Editing a nanobody against a DUF4177 protein

The target is a DUF4177 domain-containing protein from Chloroflexota.

Target sequence, possibly one domain of the protein: MEQRPPTITRWEYLVMEASINYGGSKFTLNGELNNQLKNAALPAVLNQLGAVGWEMISAQPVNANITLYTFKRPTRAPLQNLQKNTDSAGQ

Starting nanobody, numbered sequentially like the target: QVQLVESGGGLVQAGGSLRLSCTASGRTSSIYAMAWFRQAPGKEREFLATVIWDDGSTYYMDSVKGRFTISRDKGKNTVYLQMDSLKPEDTAVYYCTADLYGSGLFDYWGQGTQVTVSS

All structures and binding effects here come from computation, not experiment.

1. Problem: In the binder's CDR1, R27 grazes target N81, and S30 hydrogen-bonds to it. What do R27Y and S30L do? Solution: The variant ranks far lower than the starting design, which remains the incumbent, the best so far. No reliable binding pose emerges. Leucine has no hydroxyl to replace serine's, which may matter, though losing arginine's charge could contribute too.

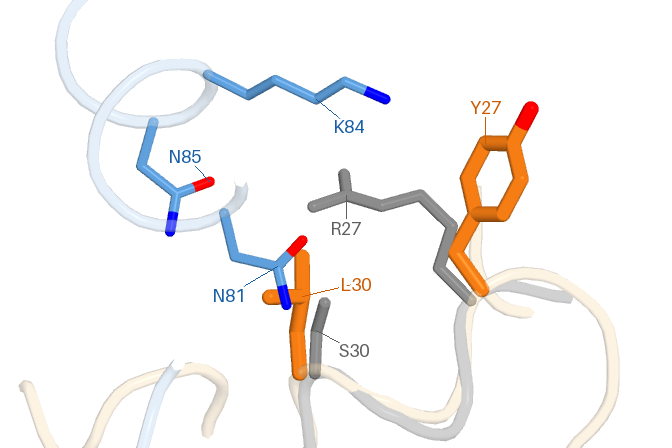
R27Y and S30L near target N81, K84 and N85, with old side chains gray, new ones orange and target residues blue. Throughout, dashed lines are the polar contacts of just the one model drawn; some don't hold up in repeat predictions, and the text doesn't count them.

2. Problem: In CDR3, the backbone of G104 hydrogen-bonds to target W54, while F106 rests against target V52. How do G104L and F106P fare? Solution: Predicted affinity decreases sharply, and the binder cannot be placed with confidence. Both edits restrict the backbone, so together they may favor an unsuitable shape in this version of the loop.

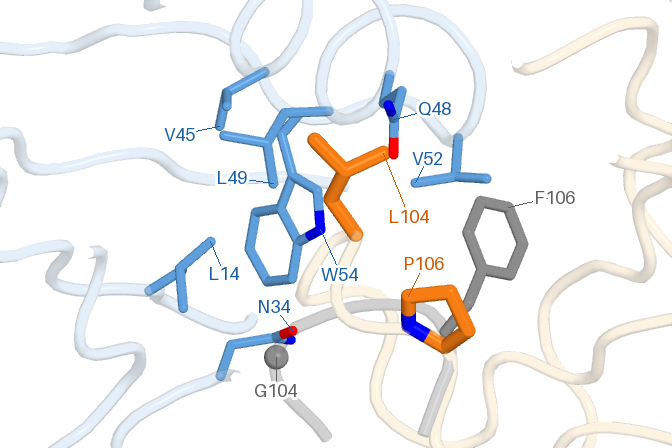
G104L and F106P with target Q48, L49, V52 and W54.

3. Problem: CDR1's S30 hydrogen-bonds to target N81, and A33 sits against target V52. What follows from S30Y and A33L? Solution: This variant is far inferior by the score, with no dependable pose. Two small side chains become large, so crowding at either site is plausible.

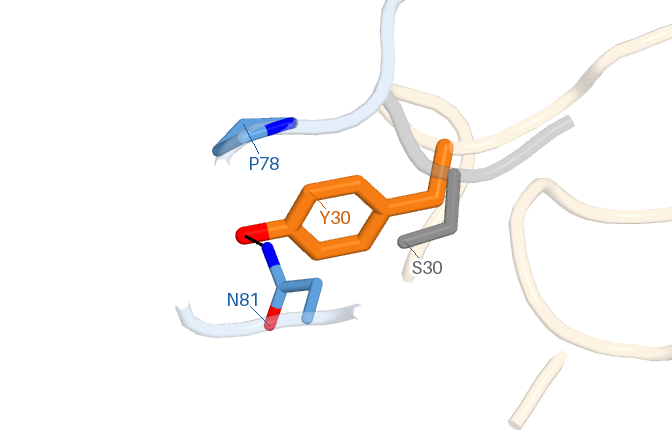
S30Y beside target P78 and N81.

4. Problem: In CDR2, D55 has no lasting target contact, while Y59 lies against target A51. Where do D55H and Y59K rank? Solution: They rank far lower, and the binding geometry is uncertain. A flexible, charged lysine may cover alanine's methyl group less well than a ring does, but its effect is not isolated.

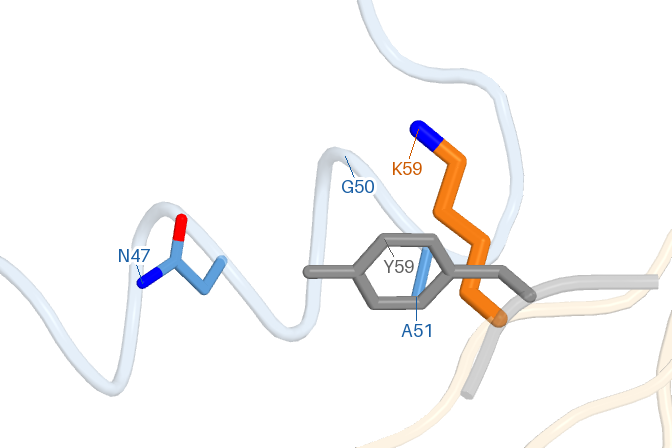
Y59K near target N47, G50 and A51.

5. Problem: Binder D55 lacks a steady partner, whereas Y101 in CDR3 lies along target T75, R76 and A77. What happens with D55K and Y101D? Solution: Predicted affinity decreases greatly, and no convincing complex appears. Aspartate might pair with target R76 in principle, but nothing shows that it does. The new charges may suit these loops poorly.

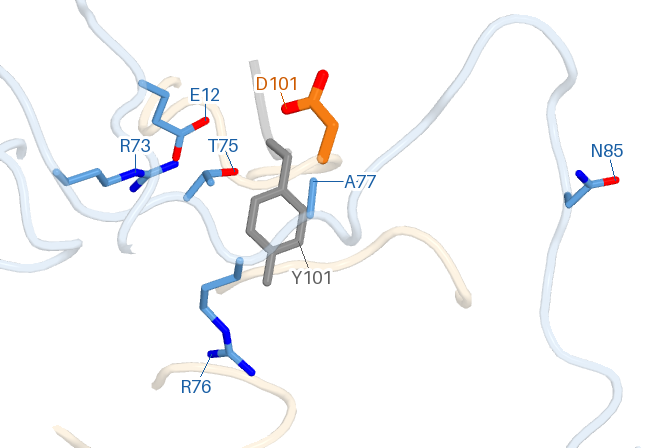
Y101D with target R73, T75, R76 and A77.

6. Problem: CDR3's L105 nestles among target L37, Q48 and L49, and F106 meets target V52. What do L105I and F106P bring? Solution: The variant ranks higher and becomes the incumbent. In a shifted pose, I105 keeps leucine's partners and adds target L29, while the P106 backbone hydrogen-bonds to target Q36. Binder Y32 now meets target R76, binder M61 meets target N47, and the binder's G102 backbone bonds to target W54. The binder gives up Y32's hydrogen bond to target P74, A33's packing with target V52 and D99's salt bridge to target R73. Branched isoleucine and rigid proline may together shape the loop to this largely nonpolar patch. Variant 2 also carries F106P, so that edit is no guarantee.

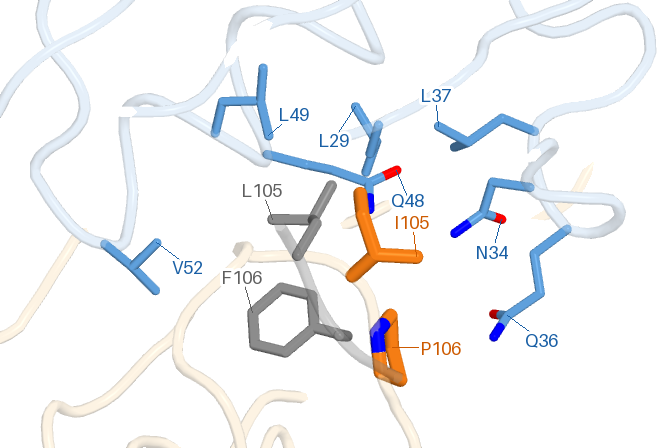
L105I and F106P among target L29, Q36, L37, Q48, L49 and V52.

7. Problem: Binder Y59 contacts target A51, D99 brushes target V52, and the G102 backbone hydrogen-bonds to target W54 and R73. How do Y59W, D99M and G102F compare? Solution: By the score they are far inferior, and the pose is unresolved. Added bulk may disturb CDR3's backbone bonds or CDR2's fit, though three edits obscure the cause.

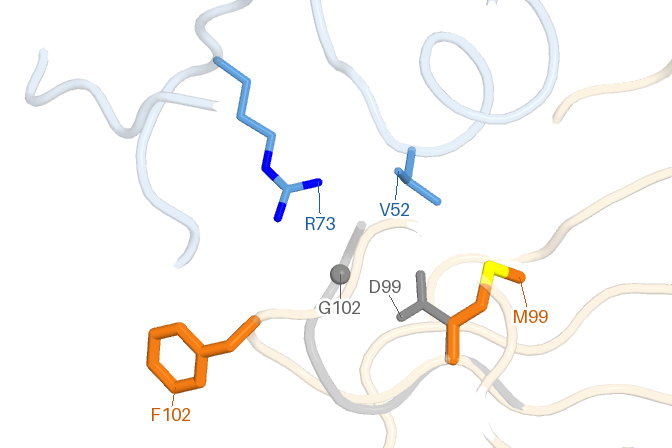
G102F and D99M near target V52 and R73.

8. Problem: CDR2's I52 and Y59 lean on a target helix, at V52 and A51 respectively. What comes of I52L and Y59D? Solution: Predicted affinity decreases steeply, without a trustworthy pose. Trading an aromatic ring for a charge beside nonpolar A51 is probably costly, and leucine's different branching may add to that.

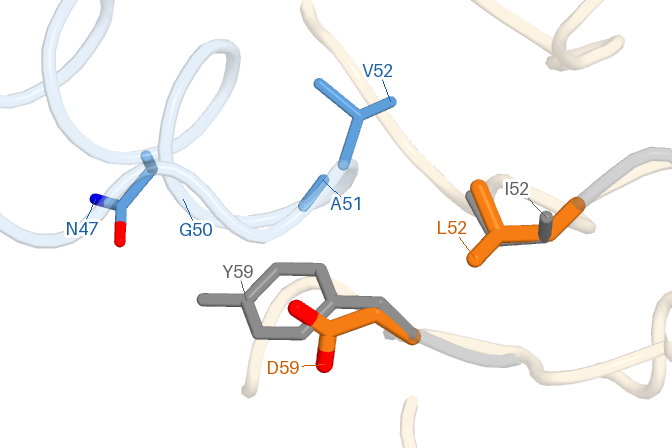
I52L and Y59D facing target A51 and V52.

9. Problem: T50 in CDR2 touches target A51, and G104 in CDR3 now only skims target Q48 and V52. What is the effect of T50V and G104A? Solution: The variant ranks far lower and has no clear placement. The edits merely exchange a hydroxyl for a methyl and add another methyl, and the contacts do not explain so large a loss.

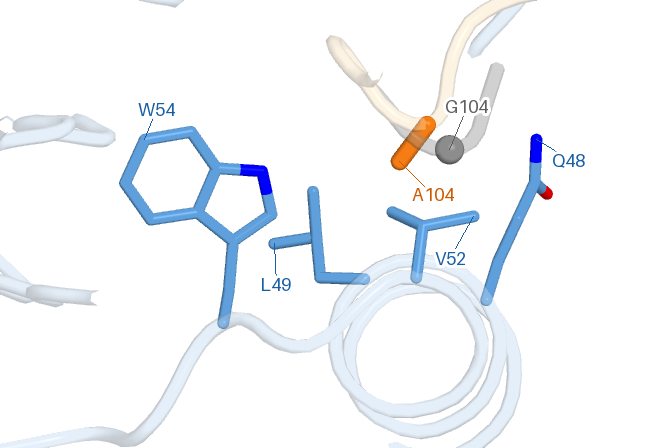
G104A beside target Q48, L49, V52 and W54.

10. Problem: Binder Y32 lies against target R73 and R76, Y59 against target A51, and the G102 backbone bonds to target W54 and R73. What about Y32F, Y59W and G102L? Solution: The result is much inferior by the score, with no credible pose. Like variant 7, it pairs tryptophan at 59 with a bulky hydrophobe at 102, suggesting that at least one fits badly.

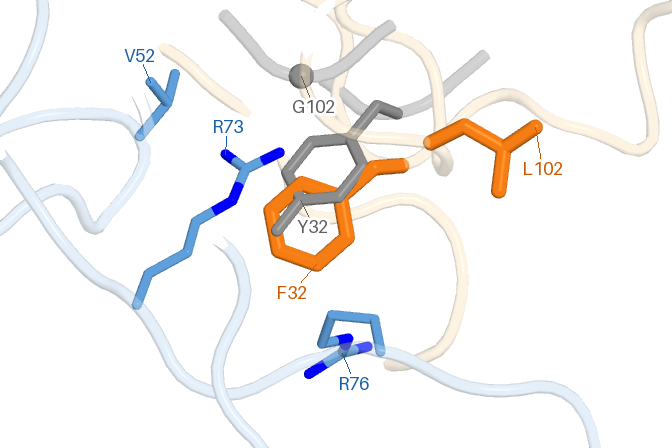
Y32F and G102L with target V52, R73 and R76.

11. Problem: Binder Y59 rests on target A51, while Y101 now only grazes target R73. How does the design respond to Y59F and Y101F? Solution: Predicted affinity increases, and both edits join the incumbent. F59 still covers target A51, and F101 has no persistent partner. Each ring loses a hydroxyl, which might ease burial at 59, but no new contact explains the gain.

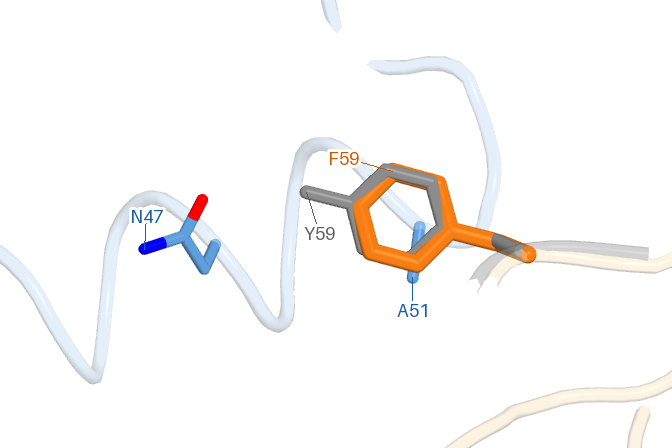
Y59F next to target N47 and A51.

12. Problem: CDR3's G102 bonds through its backbone to target W54 and R73, and G104 lightly touches target Q48 and V52. Where do G102S and G104L lead? Solution: The variant ranks far below the incumbent, with no settled pose. Glycine allows backbone angles that other residues resist, so replacing both may strain the loop as it stands.

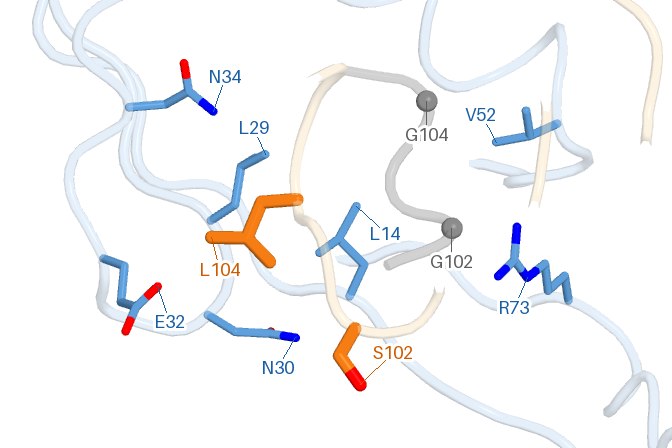
G102S and G104L near target L14, L29, V52 and R73.

13. Problem: Binder F59 covers target A51, and I105 contacts target L37, Q48 and L49. What if F59Y and I105L restore the starting residues? Solution: Predicted affinity decreases markedly, and the docking becomes uncertain. This suggests that phenylalanine at 59, isoleucine's shape at 105, or both contribute to the earlier gains.

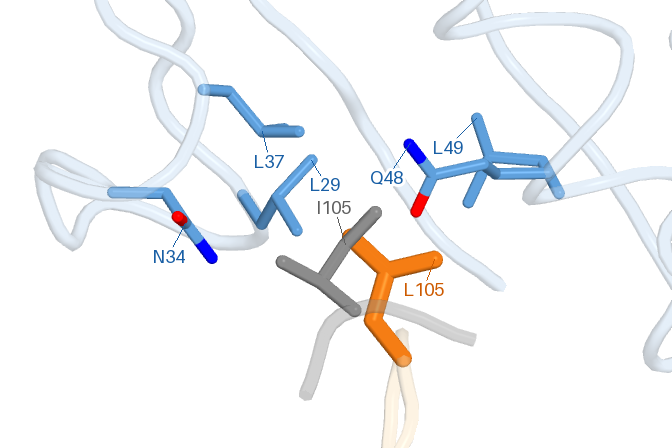
I105L among target L29, L37, Q48 and L49.

14. Problem: Binder I52 presses against target V52, while G104 skims target Q48 and V52. What results from I52Y and G104T? Solution: The variant is far inferior by the score. It adopts a different pose, in which Y52 has no stable contact and T104 just reaches target E32. The larger side chains may displace the binder from the helix without supplying replacement contacts.

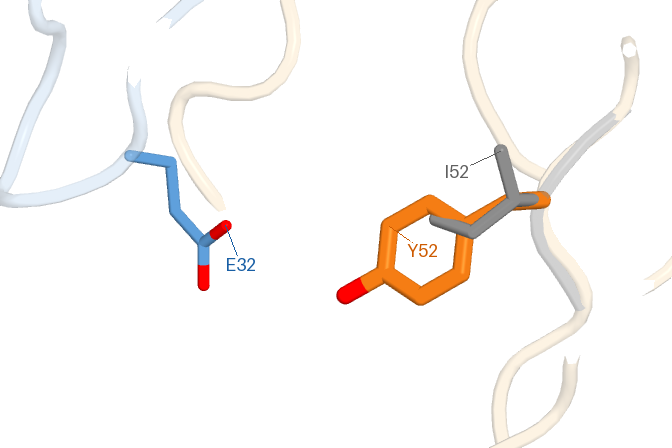
I52Y shown with target E32.

15. Problem: Again take binder I52, against target V52, and G104, brushing target Q48 and V52. How do I52F and G104L perform? Solution: They rank much lower and yield no reliable pose. Together with variant 14, this hints that a ring fits poorly at binder position 52, although both variants also alter 104.

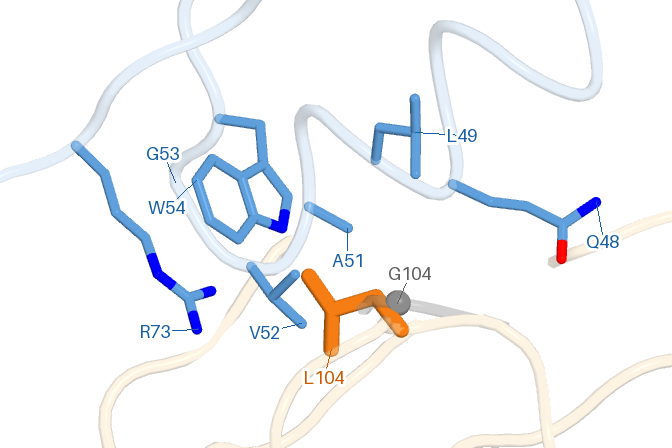
G104L near target Q48, V52, W54 and R73.

16. Problem: CDR1's A33 now makes only glancing contact with target V52, as CDR2's T50 does with target A51 and V52. What do A33V and T50A change? Solution: Predicted affinity decreases greatly, and the complex is poorly defined. Such light contacts do not account for the drop; these residues may instead support the binder's own loops.

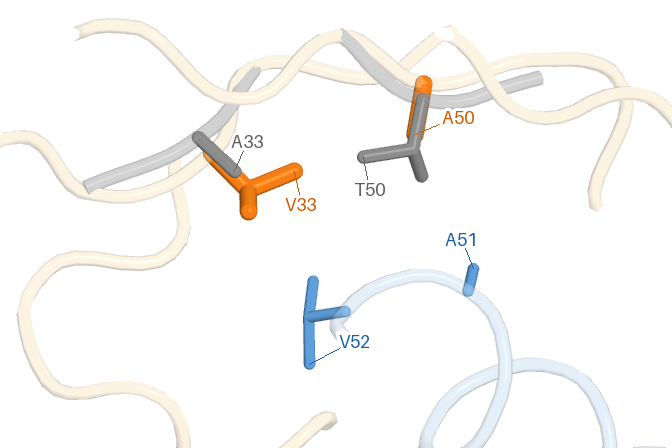
A33V and T50A beside target A51 and V52.

17. Problem: In CDR3, F101 has no steady partner, the G102 backbone bonds to target W54 and R73, and G104 grazes target Q48 and V52. What happens with F101P, G102S and G104L? Solution: The variant is superior by the score and becomes the incumbent. The pose shifts, with the P101 backbone hydrogen-bonding to target R73, which S102 only brushes. L104 rests against target L29 and makes a backbone bond to target W54. Binder D99 gains packing with target V52 and a salt bridge to target R76, and framework F37 reaches target A51. Binder Y32, F47 and I52 lose their packing with target R73, Q48 and V52, respectively. Only F101P separates this from variant 12, so proline makes the difference in this setting. It probably sets a loop shape that accommodates serine and presents leucine to a nonpolar partner.

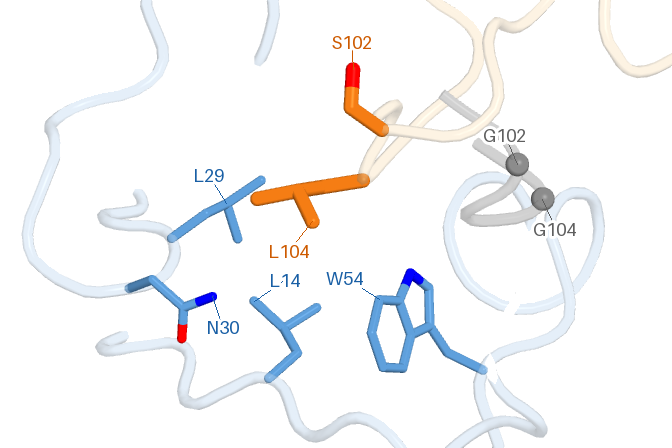
G102S and G104L with target L14, L29, N30 and W54.

Variant 17 is the best overall and ranks far higher than the start, carrying Y59F, Y101P, G102S, G104L, L105I and F106P. Its interface is predicted with confidence.

Final sequence: QVQLVESGGGLVQAGGSLRLSCTASGRTSSIYAMAWFRQAPGKEREFLATVIWDDGSTFYMDSVKGRFTISRDKGKNTVYLQMDSLKPEDTAVYYCTADLPSSLIPDYWGQGTQVTVSS

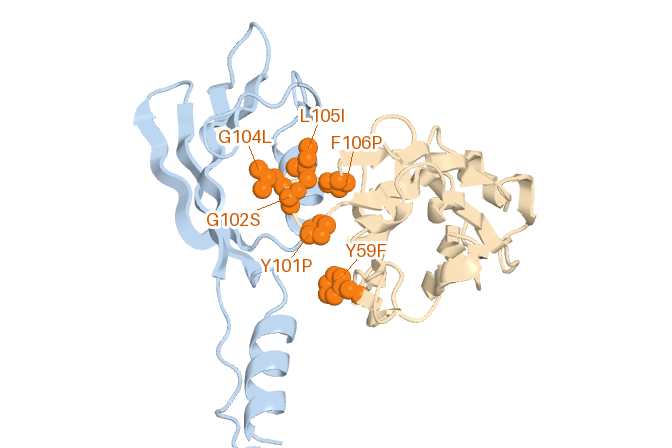
The final complex, with the target pale blue, the binder pale orange and side chains that differ from the start as orange spheres.

What does this target want from a binder? The predictions favor a CDR3 that combines nonpolar packing with backbone hydrogen bonds. Aliphatic L104 and I105 cover target L29, L37 and L49, while P106 lies against target Q48 and V52. Backbone bonds join binder L100 to target R76, P101 and S103 to target R73, L104 to target W54, and P106 to target Q36. The prolines probably hold this arrangement in shape.

Around that core, the modelled interface uses acidic D99 and aromatic Y32 to engage target R76. The framework rings F37, F47 and W109 cover the target helix at Q48 and A51, and framework E44 touches target A44.

The predictions disfavor combinations that put a charge or tryptophan at binder position 59, a ring at 52, a bulky hydrophobe at 102 or larger residues at 30 and 33, or that replace T50, though none of these edits is tested alone. They also favor judging a loop as a whole: serine at 102 and leucine at 104 rank higher only when proline at 101 accompanies them.